# Side-chain changes in a minibinder against a Lactobacillus PTS enzyme IIA component

Target, the enzyme IIA component of a Lactobacillus phosphotransferase system (PTS): MTEELLKAESCFVLRAEDRADMFAQVYKKLLEQGLVAAGFLDQVVDREEDFPTGLASCNLAPDLPNLAFPHTEGCFVKEQRVVPIKLLAPVSFKSMVDPSRELPVGFCFMLLDQKADGQAELLARTMTFLSQAEPAALSRIFAQTDPAGLYSALREEGF

Starting binder, 93 residues: DKELRAKFLKPIAELLILPDTIRRIIKAFIKKGKDFGPLKPFLNKFARLLAEFREVIHGDHHGDEHEKIERFDKIAESLEKLKAELKEILENN

The two are predicted to dock like this:
């Protein structure tokens, strides 16, 4: 079994004014936990601007929040982790399939990997989960408003 | 439908990974003072595949779910092939 990719201390529930504020809040928590180094914030902001990760949820299930998958190339990442983030109010991300379009995103899976190409494993695990989970299970997970509840709901569904 | 979700998510996975290779190539070219001209055909192919993907998501298929699944799968294969080609450029430059 690979290292644990999902941990309770790295599941977040927060409210942010915009995408930059969200990244700054998450960065602070990840830095305090020793998961990232200085430079991560600038890199994730630049990466999201160059290649947006917003995804409209309508092709997954009805009544889900839109998603985003922010990540970096890894040079400022210290530990491999999937970081689920519930956004209590929508944060605007650009669509990865149509970058001219902005989406109100309600939930993120931030991907942390140290290796330049290592994001593939984390992404495969995340996409497998999204493809196999029942729509009602996804709705329950993305509706959590407590970090411990979010962690437990994801673990119960096999993440 | 689980098959449609899985086939939709396959190109999404590639769209999340492939840009990392593109950004690393650009950084390497800037560091070496190289002209971006040779990279341009690959960037154009990426843009075309993205446009094709948008068309499948939003296009009229009159309920032909099997056609959507096949097109999603083909787009994912093309993106994966482009990613491999770009990795070769990075390794050779």
């Amino acid at each position: 079994m690979t290292e644990e990719l999902l941990k309770a201390e790295s599941c977040f529930v927060l409210r942010a004014e915009d995408r930059a504020d969200m990244f700054a809040q998450v960065y602070k928590k990840l830095l305090e936990q020793g998961l990232v180094a200085a430079g991560f914030l600038d890199q994730v902001v630049d990466r999201e601007e160059d290649f947006p990760t917003g995804l409209a949820s309508c092709n997954l299930a009805p009544d889900l929040p839109n998603l985003a998958f922010p990540h970096t190339e890894g040079c400022f990442v210290k530990e491999q982790r999937v970081v689920p983030i519930k956004l209590l109010a929508p944060v605007s991300f650009k669509s990865m399939v149509d970058p001219s379009r902005e989406l109100p995103v309600g939930f993120c899976f931030m991907l942390l990997d140290q290796k330049a190409d290592g994001q593939a494993e984390l992404l495969a695990r995340t996409m497998t989960f999204l493809s196999q989970a029942e729509p009602a299970a996804l709705s329950r997970i993305f509706a959590q408003t407590d970090p411990a509840g979010l962690y437990s709901a994801l673990r119960e569904e096999g993440f | 439908d689980k098959e449609l979700r899985a086939k939709f998510l396959k190109p999404i996975a590639e769209l999340l990974i492939l840009p990392d290779t593109i950004r690393r190539i650009i950084k390497a070219f800037i560091k070496k003072g190289k002209d971006f001209g040779p990279l341009k055909p690959f960037l154009n192919k990426f843009a075309r595949l993205l446009a094709e993907f948008r068309e499948v998501i939003h296009g009229d298929h009159h309920g032909d779910e099997h056609e959507k699944i096949e097109r999603f799968d083909k787009i994912a294969e093309s993106l994966e092939k482009l990613k491999a080609e770009l990795k070769e450029i990075l390794e050779n430059n």

The target site combines a hydrophobic surface, including L55, L60, M96, V97, L123 and M127, with a charged patch around R47 and E73. The binder lays its first helix across both, while its second helix covers target V97. All structures and outcomes here are computed by a structural model and remain unverified by measurement.

## R to F at position 5, F to N at position 8, I to Y at position 12

When these changes are applied, binding should weaken greatly relative to the starting design, and no reliable pose emerges. Binder R5 originally hydrogen-bonds to the backbone of target L130, S131 and A133, which a phenylalanine side chain cannot do. Binder F8 and I12 both lie against target L55, so hydrophobic packing may suffer too. The changes are discarded.

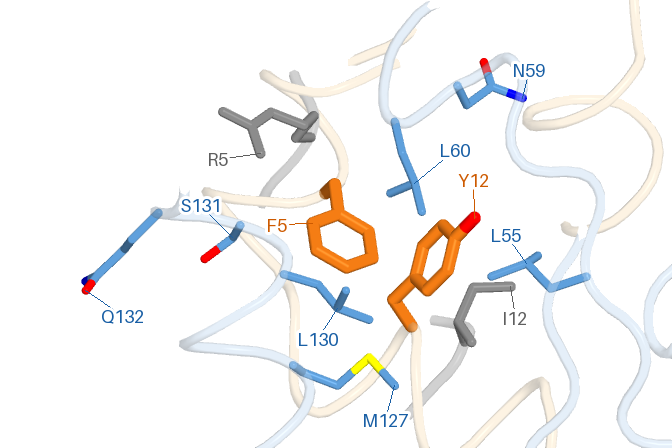
R to F at position 5 and I to Y at position 12, overlaid on the earlier pose near target L55, L60 and S131, with old side chains gray, new ones orange and target residues blue. Dashes in these pictures mark polar contacts in a single prediction; only those that persist from model to model count as bonds in the text.

## F to Q at position 8, L to F at position 16, R to K at position 54

It would seem that this combination leaves predicted affinity far lower, with no dependable placement. Binder L16 sits among target T53, F69, H71, M96 and L123, where a ring may be too bulky. Glutamine removes the aromatic surface at binder position 8, and lysine may not reproduce the hydrogen bond from binder R54 to the target V97 backbone.

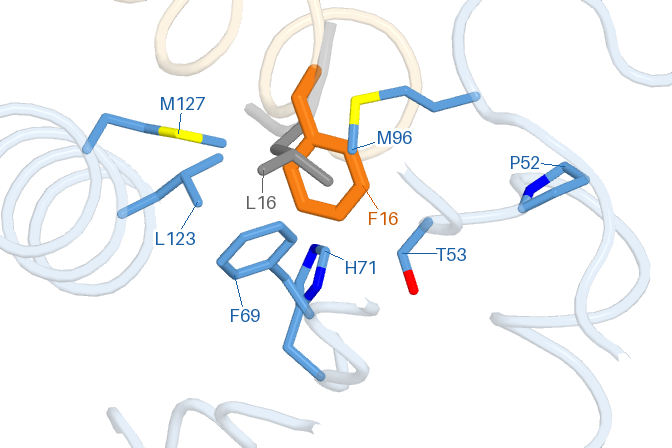
L to F at position 16, with target F69, H71, M96 and L123.

## F to I at position 8, D to N at position 20

The predicted grip of this variant loosens. Binder F8 touches target L55, N59 and L60, whereas the smaller I8 keeps only N59. Binder N20 escapes a like-charge approach to target E73, but trades the salt bridge with target R47 for hydrogen bonds to R47 and Q119. Either loss could account for the decline.

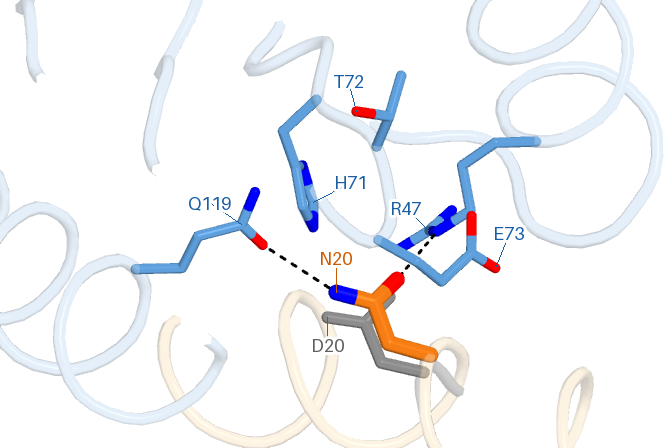
D to N at position 20, with target R47, E73 and Q119.

## R to S at position 5, L to V at position 15, R to I at position 54

This variant shows sharply reduced binding in the model, and its position on the target is uncertain. Both binder arginines donate hydrogen bonds to the target backbone, which serine is probably too short to reach and an isoleucine side chain cannot form. Binder L15 only grazes target M96, so it has less contact to lose.

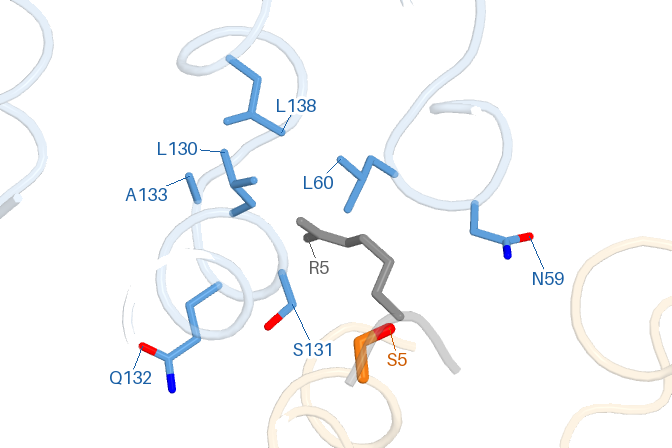
R to S at position 5, with target L130, S131 and A133.

## K to D at position 2, F to L at position 8, L to M at position 15

These changes are predicted to hurt binding severely, leaving no trustworthy pose. Binder K2 forms a salt bridge with target E134, which aspartate would be expected to repel. Leucine may also cover target L55 and L60 less fully than binder F8 does.

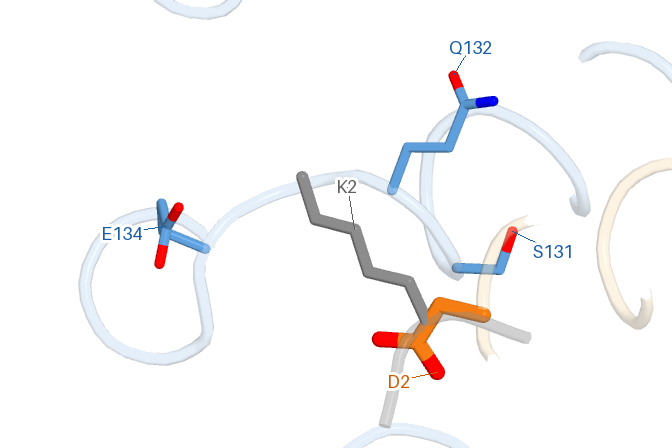
K to D at position 2, with target S131, Q132 and E134.

## L to F at position 9, L to P at position 50

Predicted affinity worsens greatly with this pair. Binder F9 retains the leucine's contacts with target L60, M127, L130 and S131 and adds L55 and L64, although binder F8 loses target N59. Binder P50 still touches target V97. The contacts do not explain so large a decline, but proline may distort the second helix.

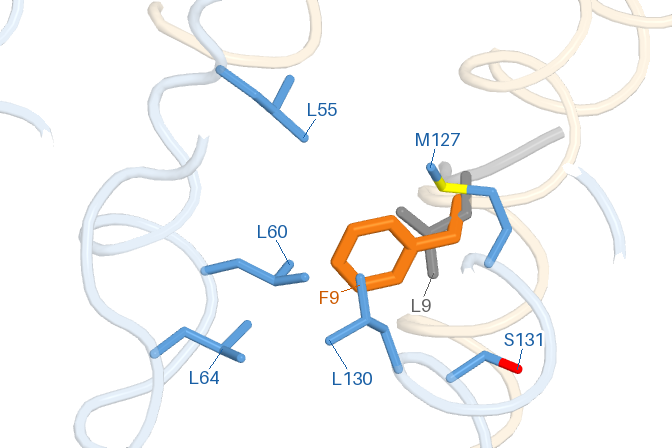
L to F at position 9, with target L55, L60, L64 and M127.

## L to A at position 9, E to D at position 77

When this pair is applied, binding should weaken greatly, and the model finds no convincing arrangement. Alanine probably leaves a gap where binder L9 meets target L60, M127 and L130. Binder E77, in the third helix, has no steady target contact, making it the less likely cause.

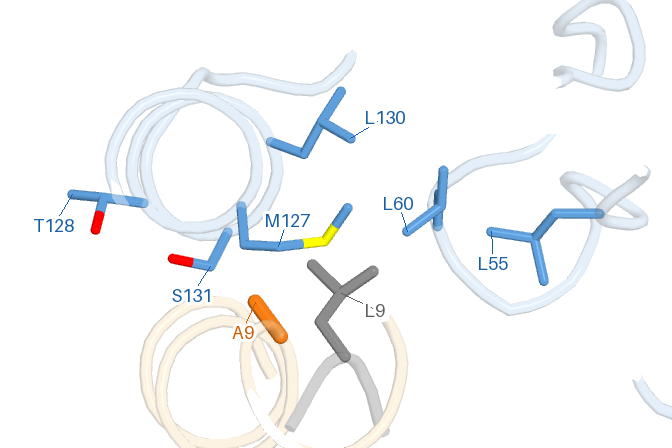
L to A at position 9, overlaid on the earlier pose, with target L60, M127 and L130.

## P to V at position 11, F to E at position 46

It would seem that these changes leave predicted affinity higher, and this becomes the best design so far. Neither new residue steadily touches the target, and binder position 46 gives up its contact with target F51. Elsewhere, binder R23 gains a salt bridge with target D46, and binder I17 reaches target Q119, while a few other contacts lapse. Removing proline may steady the first helix, but neither change is tested alone. Both are carried forward.

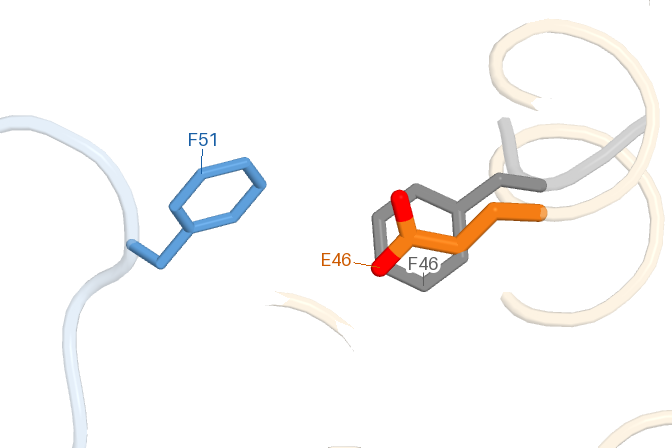
F to E at position 46, with target F51.

## L to F at position 9, F to Y at position 53

The modelled grip loosens greatly against the new best design. Binder F9 keeps the leucine's partners and binder Y53 still touches target V97. However, binder K2 loses its bonds to target Q132 and E134, and binder R5 no longer packs against target L60. The larger ring at position 9 may displace the start of the helix.

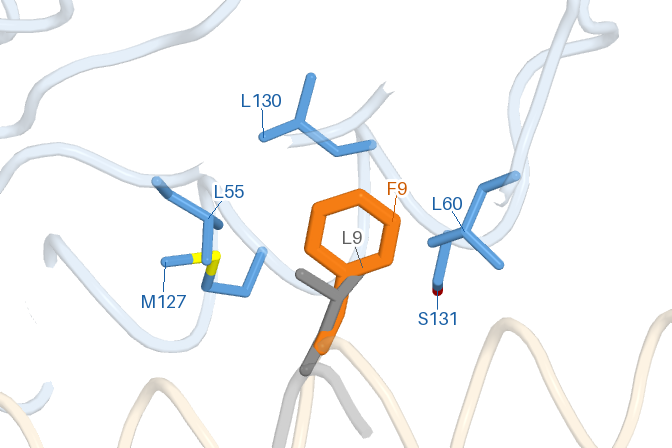
L to F at position 9, with target L60, M127, L130 and S131.

## L to T at position 18, G to F at position 63

This variant shows essentially unchanged binding in the model and is not retained. Neither binder position 18, in the first helix, nor 63, in a loop, steadily contacts the target before or after, which probably explains the tolerance.

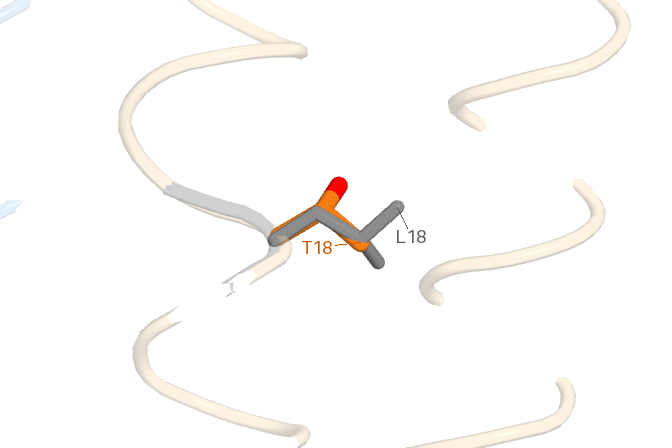
L to T at position 18, with no target residue near enough to draw.

## K to E at position 2, F to P at position 53

These changes are predicted to hurt binding badly. Binder E2 loses the lysine's bonds to target Q132 and E134 and only brushes S131. Binder P53 scarcely reaches target V97 and may disrupt its own helix. Further away, binder R23 loses its salt bridge with target D46.

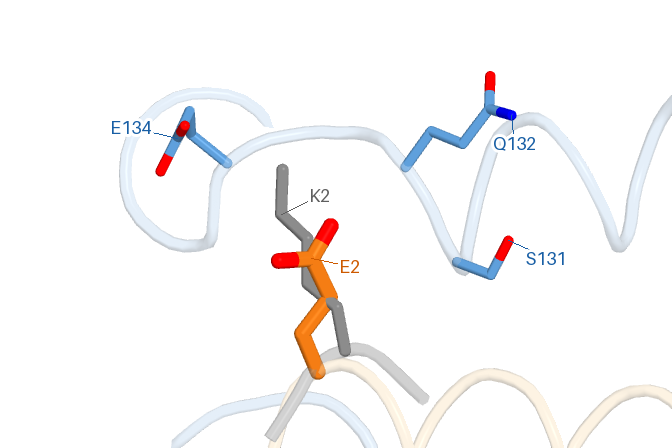
K to E at position 2, with target S131, Q132 and E134.

## E to S at position 46, F to H at position 53, K to E at position 87

Predicted affinity worsens with this set. Binder position 46 stays clear of the target, and binder H53 keeps contact with target V97 through a more polar ring. In the third helix, reversing the charge of binder K87 removes a salt bridge with target D117. Both of these latter effects plausibly contribute.

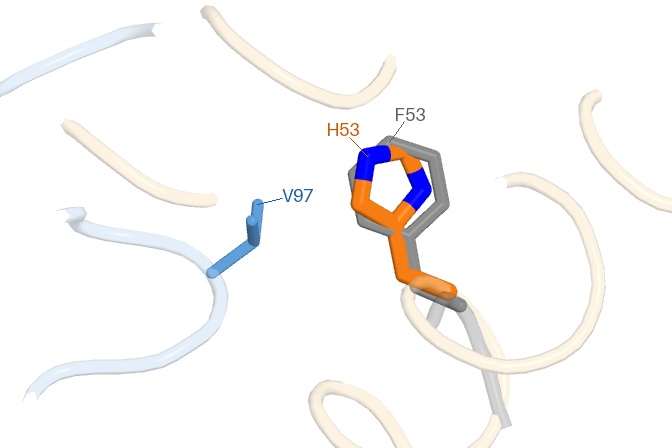
F to H at position 53, with target V97.

## F to Y at position 8, F to E at position 53

When both changes are applied, binding should weaken greatly. Binder Y8 keeps target N59 but loses L55, binder E53 hardly touches target V97, and binder I57 loses V97 too. A hydroxyl and a carboxylate are probably poor matches for these nonpolar surfaces.

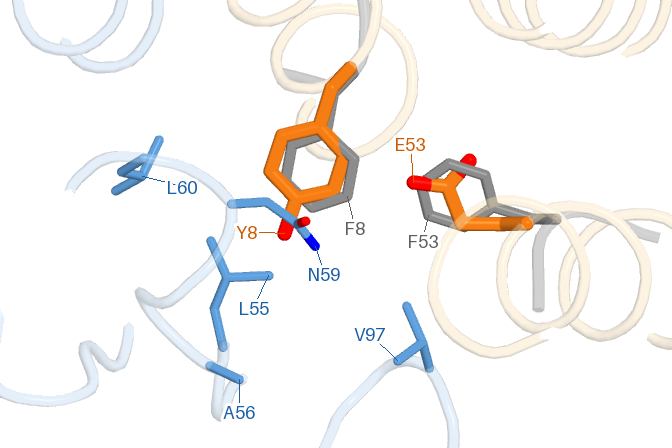
F to Y at position 8 and F to E at position 53, with target L55, N59 and V97.

## K to Q at position 2, A to L at position 13, P to S at position 19

It would seem that this combination leaves predicted affinity higher, making it the best design so far. Binder A13 only skims target L123 and M127, whereas L13 rests against both and A124, apparently filling spare hydrophobic space. Binder S19 keeps target F51, loses R47 and removes another helical proline. Binder Q2 gives up the bonds to target Q132 and E134 without introducing a negative charge.

Nearby, binder D20 gains contact with target H71 and binder R23 hydrogen-bonds to target Q43, while binder L16 loses its backbone hydrogen bonds. The individual contributions are unresolved, and all three changes are carried forward.

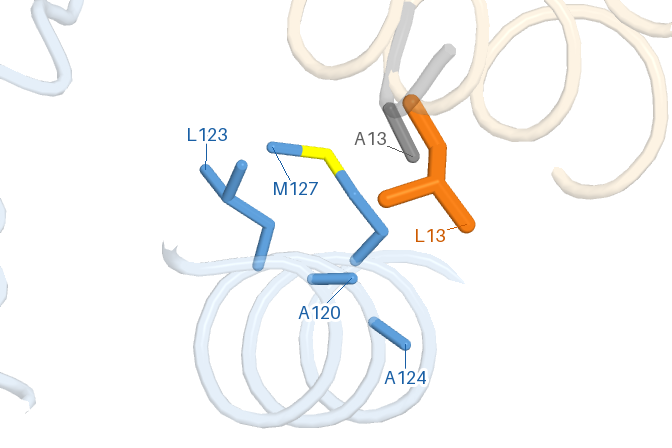
A to L at position 13, with target L123, A124 and M127.

## I to P at position 12, I to L at position 17, I to L at position 57

The predicted grip neither tightens nor loosens appreciably, so these changes are not kept. Binder P12 retains target L55 and M96 but loses M127, binder L17 keeps target A120, and binder L57 only lightly touches target N59 and V97. Much of the packing survives, although the contacts do not explain why a helical proline is tolerated here.

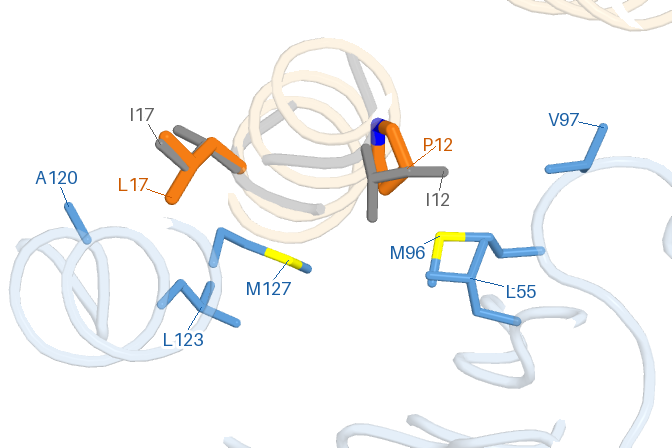
I to P at position 12 and I to L at position 17, with target L55, M96 and A120.

## Final design and target preferences

The best design overall carries Q2, V11, L13, S19 and E46, and is predicted to bind better than the start, with a well-defined interface.

Final binder: DQELRAKFLKVILELLILSDTIRRIIKAFIKKGKDFGPLKPFLNKEARLLAEFREVIHGDHHGDEHEKIERFDKIAESLEKLKAELKEILENN

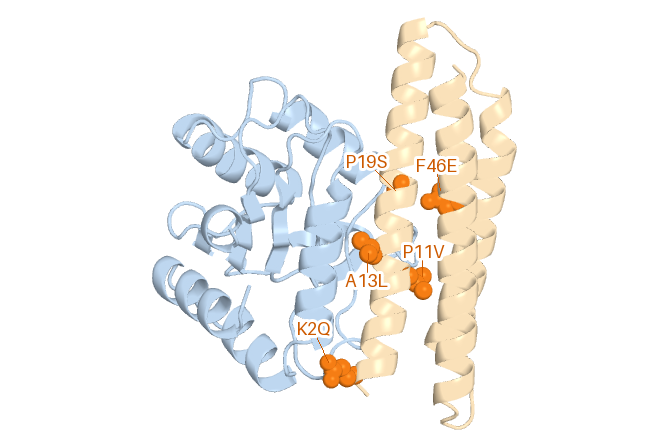
The final complex, with the target pale blue, the binder pale orange and side chains that differ from the start as orange spheres.

The predictions favor a hydrophobic first-helix face, with binder F8, L9, I12, L13 and L16 covering target L55, L60, M96, L123 and M127. Fit appears to matter: phenylalanine is preferred at position 8 and leucine at 9. On the second helix, binder L50, F53 and I57 supply nonpolar cover for target V97.

Around this core, the favored design keeps arginines at binder positions 5 and 54 for hydrogen bonds to the target backbone. Binder D20 pairs with target R47, and binder R23 with target D46 and E73.

The predictions argue against acidic residues at binder position 2, polar replacements at 8 or 53, and prolines at 50 or 53. Replacing the first helix's prolines accompanies both predicted gains, although proline at 12 is tolerated. Because every design combines changes, these preferences remain inferences.